# Designing a minibinder for ThiS

Our target is the sulfur carrier protein ThiS from Betaproteobacteria.

Target sequence: MQILINQVATELSTLSNAITLPEILIQINPKPPFAIAKNGVFIPKKDYPQTAIIDQDQLEIISPVTGG

Starting binder: DEEDEEFADYDFEFVMALADNMEDIVAGLSKRKLRRLLRMLKAILRHIKKHHDDHDEDFFIISEIRMMIRMIERALEKMQ

Here is the predicted structure of the unmutated complex.
Amino acid sequence: MQILINQVATELSTLSNAITLPEILIQINPKPPFAIAKNGVFIPKKDYPQTAIIDQDQLEIISPVTGG
Amino acid sequence: DEEDEEFADYDFEFVMALADNMEDIVAGLSKRKLRRLLRMLKAILRHIKKHHDDHDEDFFIISEIRMMIRMIERALEKMQ
Repeated sequence: MQILINQVATELSTLSNAITLPEILIQINPKPPFAIAKNGVFIPKKDYPQTAIIDQDQLEIISPVTGG
Repeated sequence: DEEDEEFADYDFEFVMALADNMEDIVAGLSKRKLRRLLRMLKAILRHIKKHHDDHDEDFFIISEIRMMIRMIERALEKMQ
């Protein structure tokens, strides 16, 4: 399964054609705090478990932590 | 801190972390990354306004986001 994260093609491990945002965050492990948009639409934290990502979706995950 | 969970603490912390580092962010990010940040801030602003609602705390965060949007827009204009 391949998606774009911050315009970079990213391969994700999944048993299905869909993965939720929490599952992606386990694999990517961005430093908090961060914000996520799916295909240009902001996704609030409360909606992460209900947000499915499919092949070729575009995620923007932005973390302004000083180390980055 | 259960009360902070209702307000989506990651969104507030994200906005405040940006505000605290805004000069470094504008100086250090490429034009492409600044445009993505600008789109993210506009998307957050739309979400807050759509979710309503006229809490005084929302007014503060909206003002912070608008200020950051202006700073990024000015920086992008100077990069042309």

Every structure and binding outcome here is computed, not measured.

## 1. D11M, G28H, D54K

Carrying these changes, the binder is predicted to bind more strongly than the starting design. Position 11, in its first helix, touches target F42 before and after, and methionine plausibly suits that ring better than charged aspartate does. Positions 28 and 54 make no steady contact either way, though we cannot rule them out. This candidate becomes the reference, our best design so far and the base for further changes.

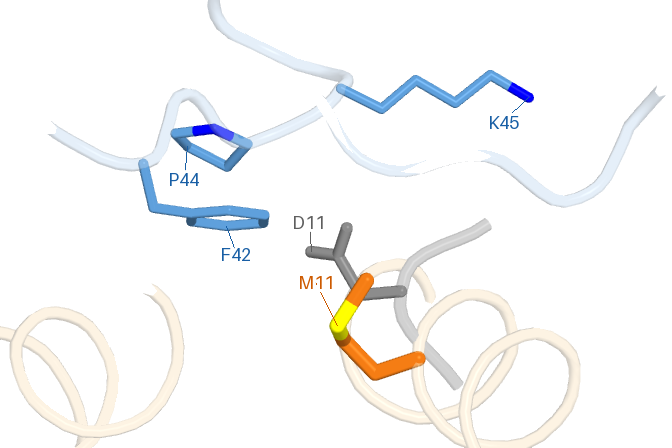
D11M near target F42, P44 and K45, with the old side chain gray, the new one orange and target residues blue. In every panel, a dashed line is a polar contact in that particular model; the text counts only contacts that most of the models share.

## 2. L29S, D58T

With L29S and D58T, modelled binding improves. The binder's loop residue L29 only grazed target G67, and neither S29 nor position 58, in the third helix, makes steady contact. Binder R32 now meets target Q7, but the contacts offer little explanation. We carry both changes forward.

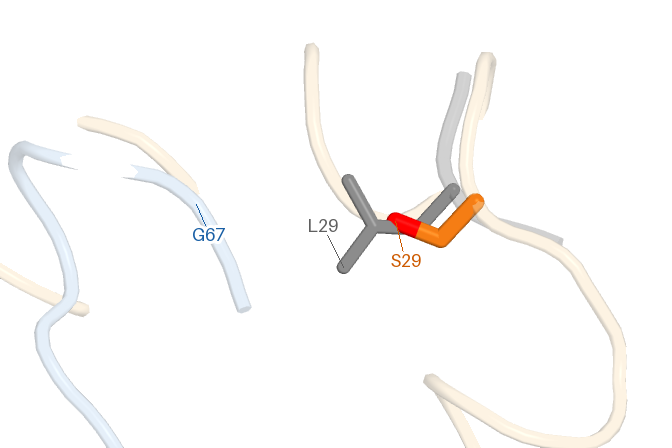
L29S near target G67.

## 3. Y10F, A43F

In this variant, the predicted interaction weakens. Binder Y10 hydrogen-bonded to the backbone of target F34, which phenylalanine, lacking the hydroxyl, cannot do. In the second helix, the bulkier F43 trades target F42 for A37 and G40. Either change could be responsible, and we keep neither.

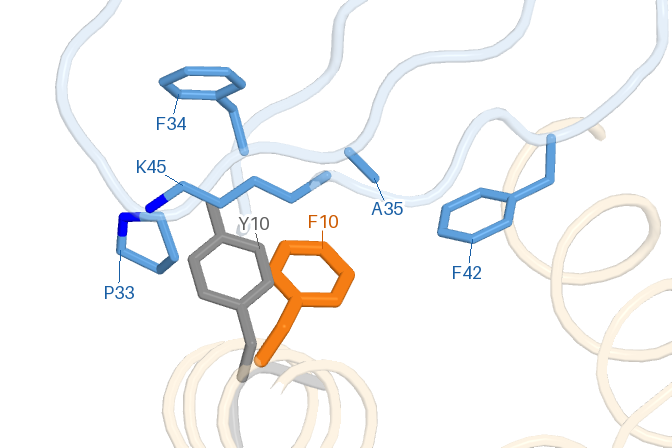
Y10F near target P33, F34, A35, F42 and K45.

## 4. E5S, F7S

Carrying E5S and F7S, the binder is expected to bind about as well as the reference. Position 5 makes no steady contact. Position 7 gives up target F42 for hydrogen bonds to the backbone of K45 and K46, while binder D4 gains a salt bridge with K46. This looks like an even trade, and the reference stays.

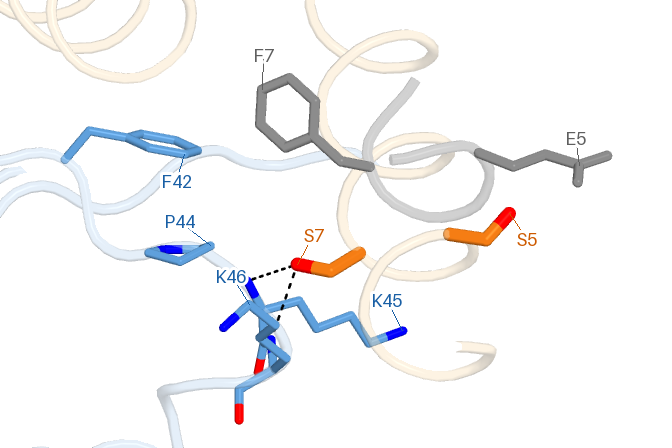
F7S and E5S near target F42, P44, K45 and K46.

## 5. F14H, R32I

Here, computed binding worsens sharply. Binder F14 lay across target P33, F34, A35, I62 and P64, a largely nonpolar patch. Histidine adds a backbone hydrogen bond to F34 but lets go of A35 and I62, and may be too polar here. Binder I32 also loses target Q7.

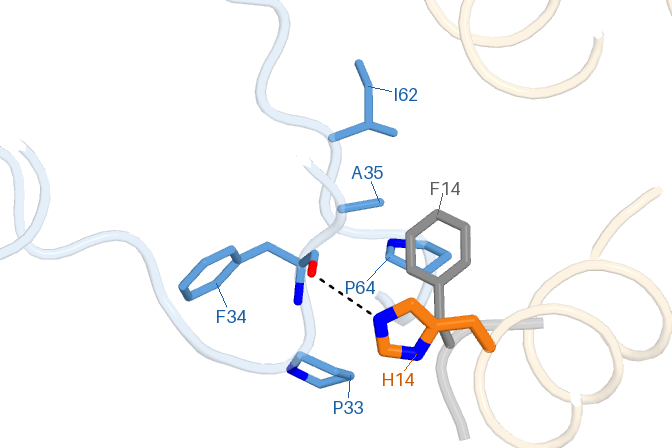
F14H near target P33, F34, A35, I62 and P64.

## 6. R32N, R46K

In this variant, the modelled interaction is about preserved. Binder N32 only brushes target Q7, and binder K46 lacks the arginine's hydrogen bond to the backbone of target G40. Both contacts seem dispensable, although a new salt bridge from binder E3 to target K46 may compensate. The reference stands.

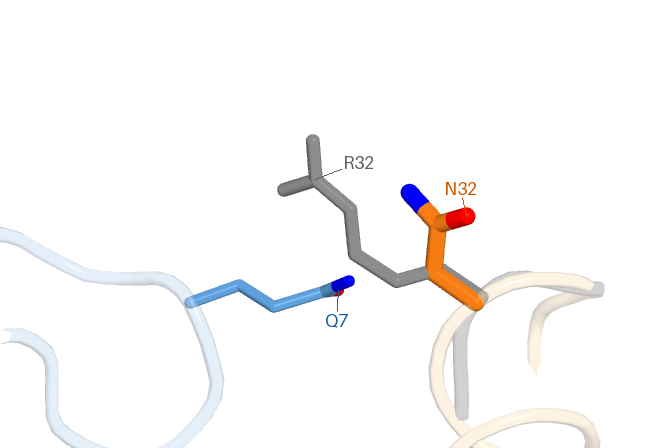
R32N near target Q7.

## 7. F14M, R36H, R46H

Carrying these changes, the binder is predicted to be far weaker than the reference. Methionine keeps position 14 nonpolar, yet it too misses target A35 and I62, so the ring's shape may matter. Binder H36 loses target I62 and the hydrogen bond to G68, and H46 loses the one to G40.

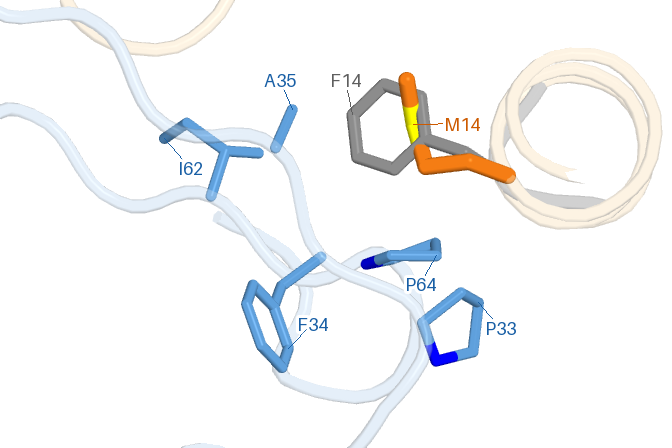
F14M near target P33, F34, A35, I62 and P64.

## 8. L18F, R39N

With L18F and R39N, predicted binding declines. Binder position 18 extends its reach from target P64 to I62 and S63 as well. But neutral N39 loses the salt bridge to target E60, which may outweigh the added contact.

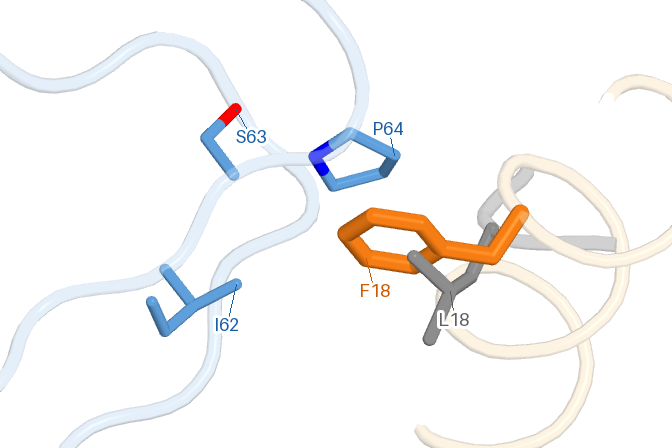
L18F near target I62, S63 and P64.

## 9. F7L, K33N, R39K

This variant's computed interaction is weakened. Binder L7 loses target F42, and N33 gives up a faint touch on G68. Binder K39 keeps its charge but loses the salt bridge to target E60, which R36 picks up. Arginine's reach may matter at 39, though the changes are confounded.

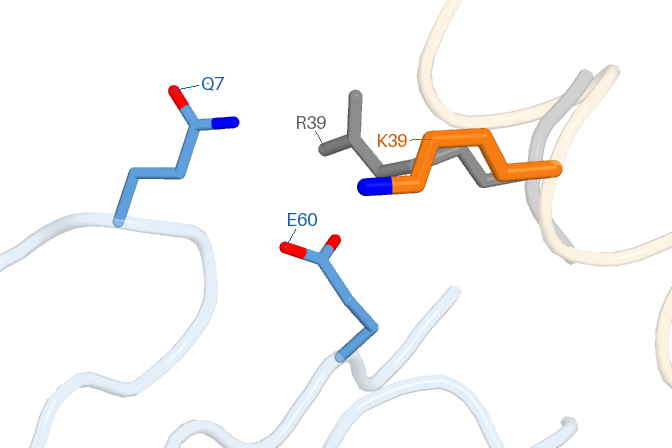
R39K near target Q7 and E60.

## 10. F7S, K33H

Carrying F7S and K33H, the binder is expected to be stronger than the reference. S7 again bonds to the backbone of target K45 and K46, with binder D4 pairing with K46. Where binder K33 merely brushed the target's C-terminal tail, H33 hydrogen-bonds to the V65 backbone and rests against T66 and G67. Since F7S was roughly neutral alongside E5S, histidine is the likelier contributor. This is our new reference.

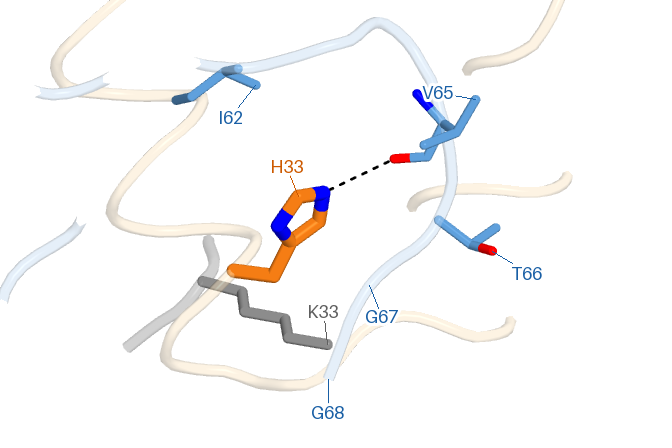
K33H near target I62, V65, T66, G67 and G68.

## 11. D4A, F14A

Here, modelled binding falls steeply. Binder A4 cannot form the salt bridge to target K46, and S7's hydrogen bonds vanish too. Binder A14 loses target A35 and S63, presumably leaving the nonpolar patch poorly covered.

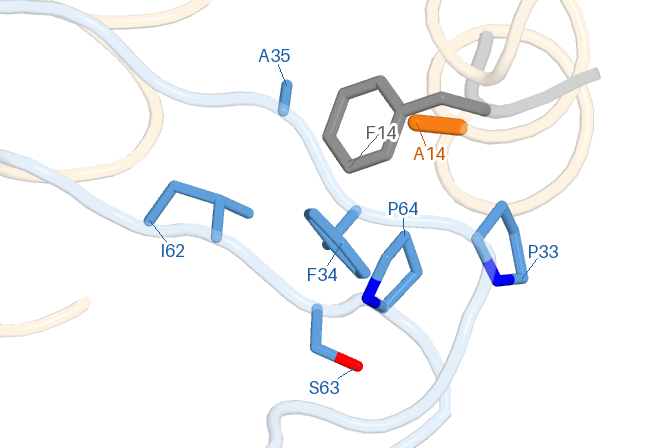
F14A near target P33, F34, A35, I62, S63 and P64.

## 12. D4N, Y10F, I25V

In this variant, the predicted interaction is greatly weakened. Binder N4 resembles aspartate without the charge, and both its salt bridge to target K46 and S7's bonds disappear. Binder F10 again lacks the bond to target F34, while the shorter V25 leaves V65 and T66. The losses span the interface and may add up.

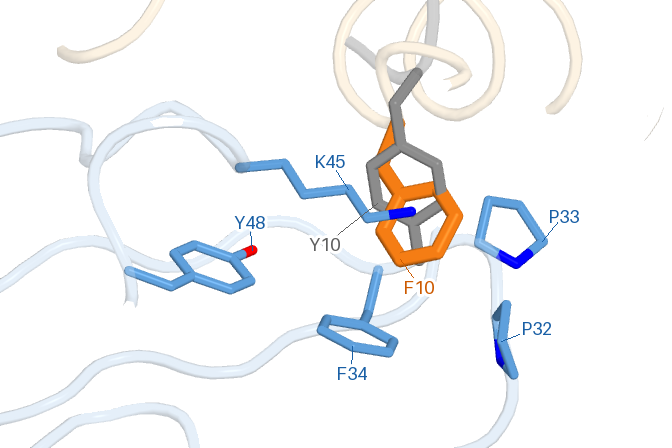
Y10F near target P32, P33, F34, K45 and Y48.

## 13. R32T, R36Q, I44V

Carrying these second-helix changes, the binder is predicted to be weaker than the reference. T32 drops only faint contacts, Q36 gains a hydrogen bond to target N6, and V44 still touches target F42. The cost may lie elsewhere, as binder N21 and I25 release the target's tail.

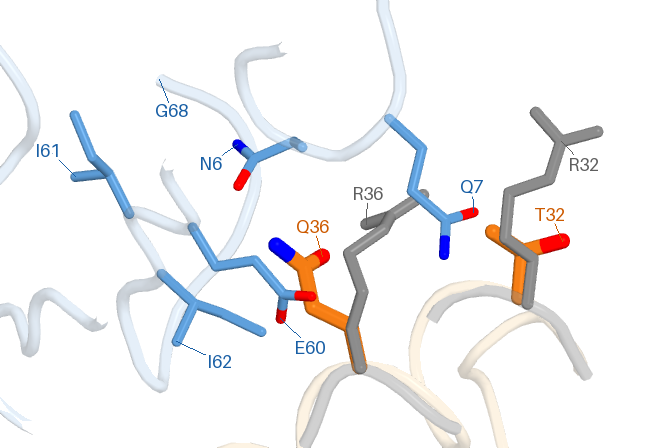
R36Q and R32T near target N6, Q7, E60, I62 and G68.

## 14. H28N, M40Q, H47M

With these changes, computed binding is far worse. Binder M40 spanned target A35, I36, A37, E60 and I62, H47 met F42 and P44, and H28 skimmed the tail. The model cannot place this candidate reliably, so we have no new contacts to read. A polar glutamine on those mostly nonpolar strands is one suspect.

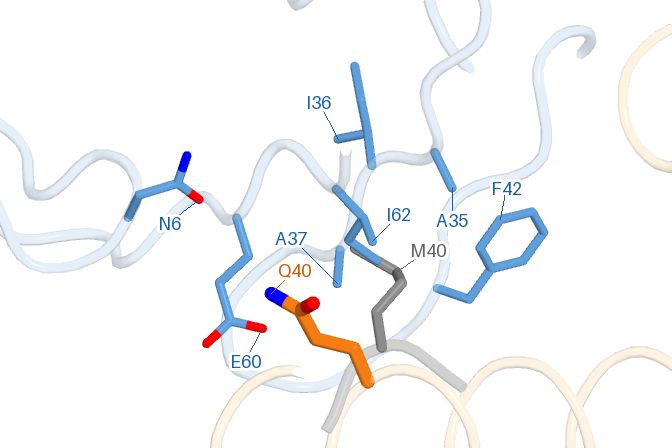
M40Q near target A35, I36, A37, E60 and I62.

## 15. L37V, R39I, R46M

This variant's modelled interaction is weakened. The shorter binder V37 scarcely reaches target I62, I39 cannot pair with E60, and M46 loses the bond to G40. Losing that last bond was tolerated in candidate 6, so I suspect the other two.

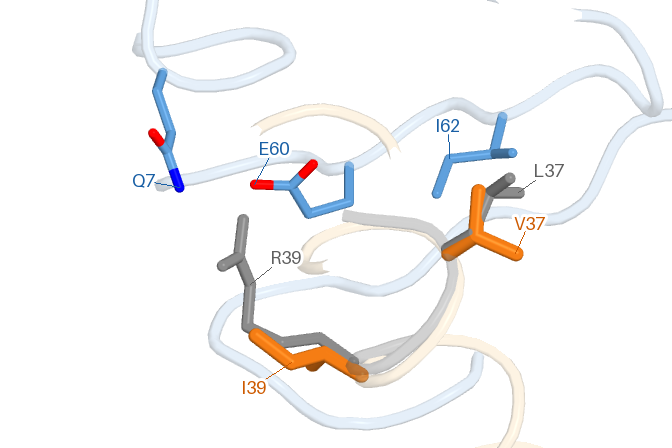
L37V and R39I near target Q7, E60 and I62.

## 16. E3R, S7V

Carrying E3R and S7V, the binder is expected to be weaker than the reference. Valine has no hydroxyl for the backbone of target K45 and K46, and binder D4's salt bridge goes too. Binder R3 makes no steady contact, and its positive charge may be unwelcome near those lysines.

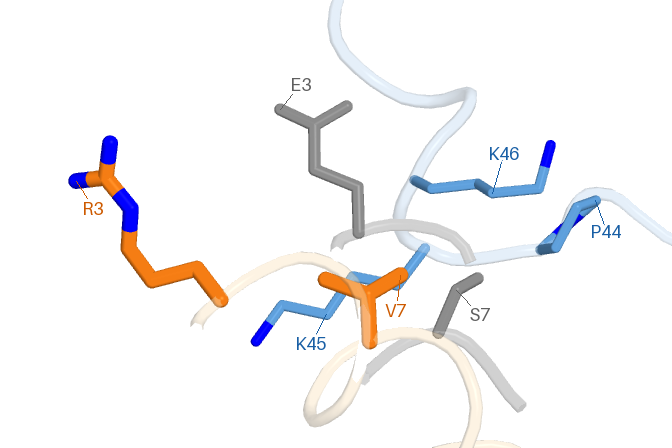
S7V and E3R near target P44, K45 and K46.

## 17. D4N, M40D

Here, predicted binding drops sharply. Binder N4 again loses target K46, along with S7's bonds. Binder D40 abandons target A35, I36 and A37 and puts a negative charge beside E60. Repulsion and lost nonpolar contact probably both hurt.

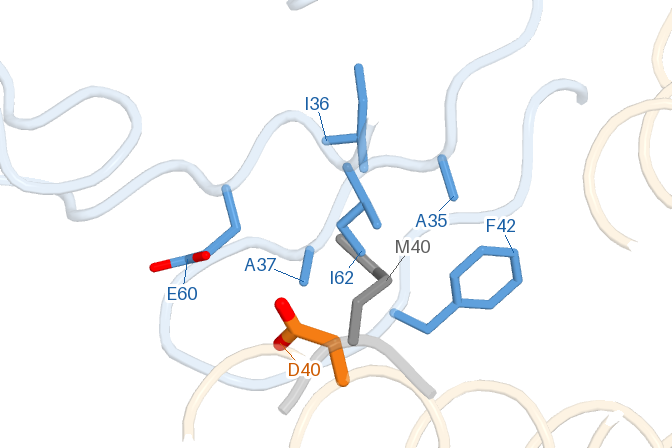
M40D near target A35, I36, A37, E60 and I62.

## 18. R36I, I44F

In this variant, the computed interaction is weakened. Binder I36 keeps target N6 and adds E60 and I62, while F44 touches F42 just as isoleucine did. The contacts do not explain this decline.

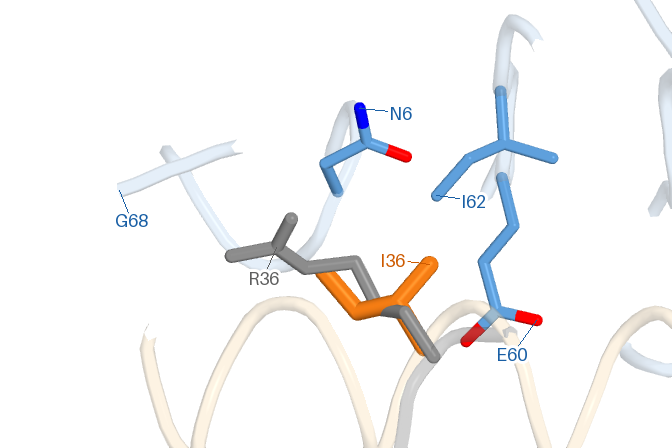
R36I near target N6, E60, I62 and G68.

## 19. S29V, R46K

Carrying S29V and R46K, the binder is predicted to be weaker than the reference. In that reference, binder S29 hydrogen-bonds to the backbone of target G67. Valine cannot, and binder N21 and I25 also lose tail contacts. Binder K46 loses target G40, but that was tolerated earlier, which points toward S29V.

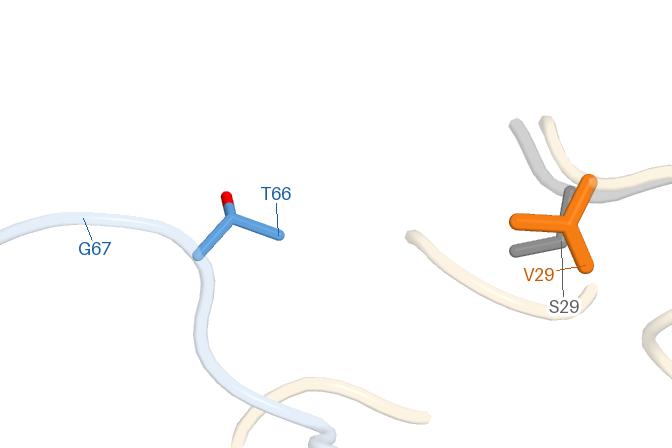
S29V near target T66 and G67.

## What ThiS wants from a binder

Our best design is candidate 10, carrying F7S, D11M, G28H, L29S, K33H, D54K and D58T. It is predicted to bind far better than the start, with a confidently modelled interface.

Final binder: DEEDEESADYMFEFVMALADNMEDIVAHSSKRHLRRLLRMLKAILRHIKKHHDKHDETFFIISEIRMMIRMIERALEKMQ

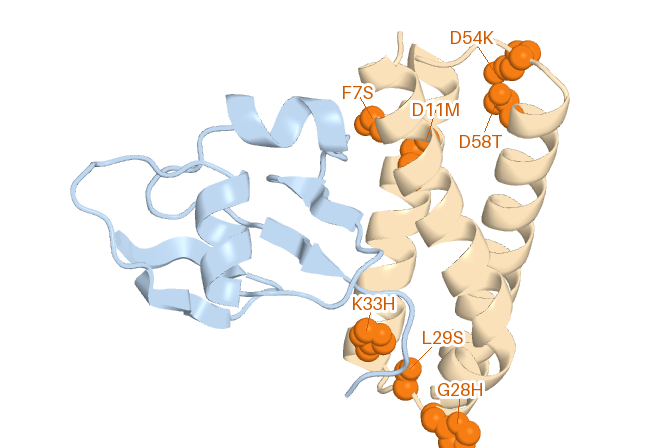
The final complex, with the target pale blue, the binder pale orange and side chains that differ from the start as orange spheres.

Because changes always came in groups, our lessons are inferences. The predictions favor a nonpolar center: binder F14 over the target patch around P33, A35 and P64, M40 across the strands bearing A35 and I62, and M11 against F42. Every candidate replacing F14 or M40 fared far worse.

Around that center, they favor well-placed polar groups. Binder D4 supplies a negative charge for target K46, and R39 a long, positive side chain for E60. The hydroxyls of binder S7 and Y10 reach the target's backbone, while S29 and H33 bond to its tail, with I25 alongside. Binder positions 32 and 46 look more forgiving.

The predictions argue against shrinking the central side chains or making them polar, removing the charge at 4 or the arginine at 39, and placing an acid beside target E60. Nor do they reward bulk for its own sake: candidates with a new phenylalanine at binder position 18, 43 or 44 all fell behind.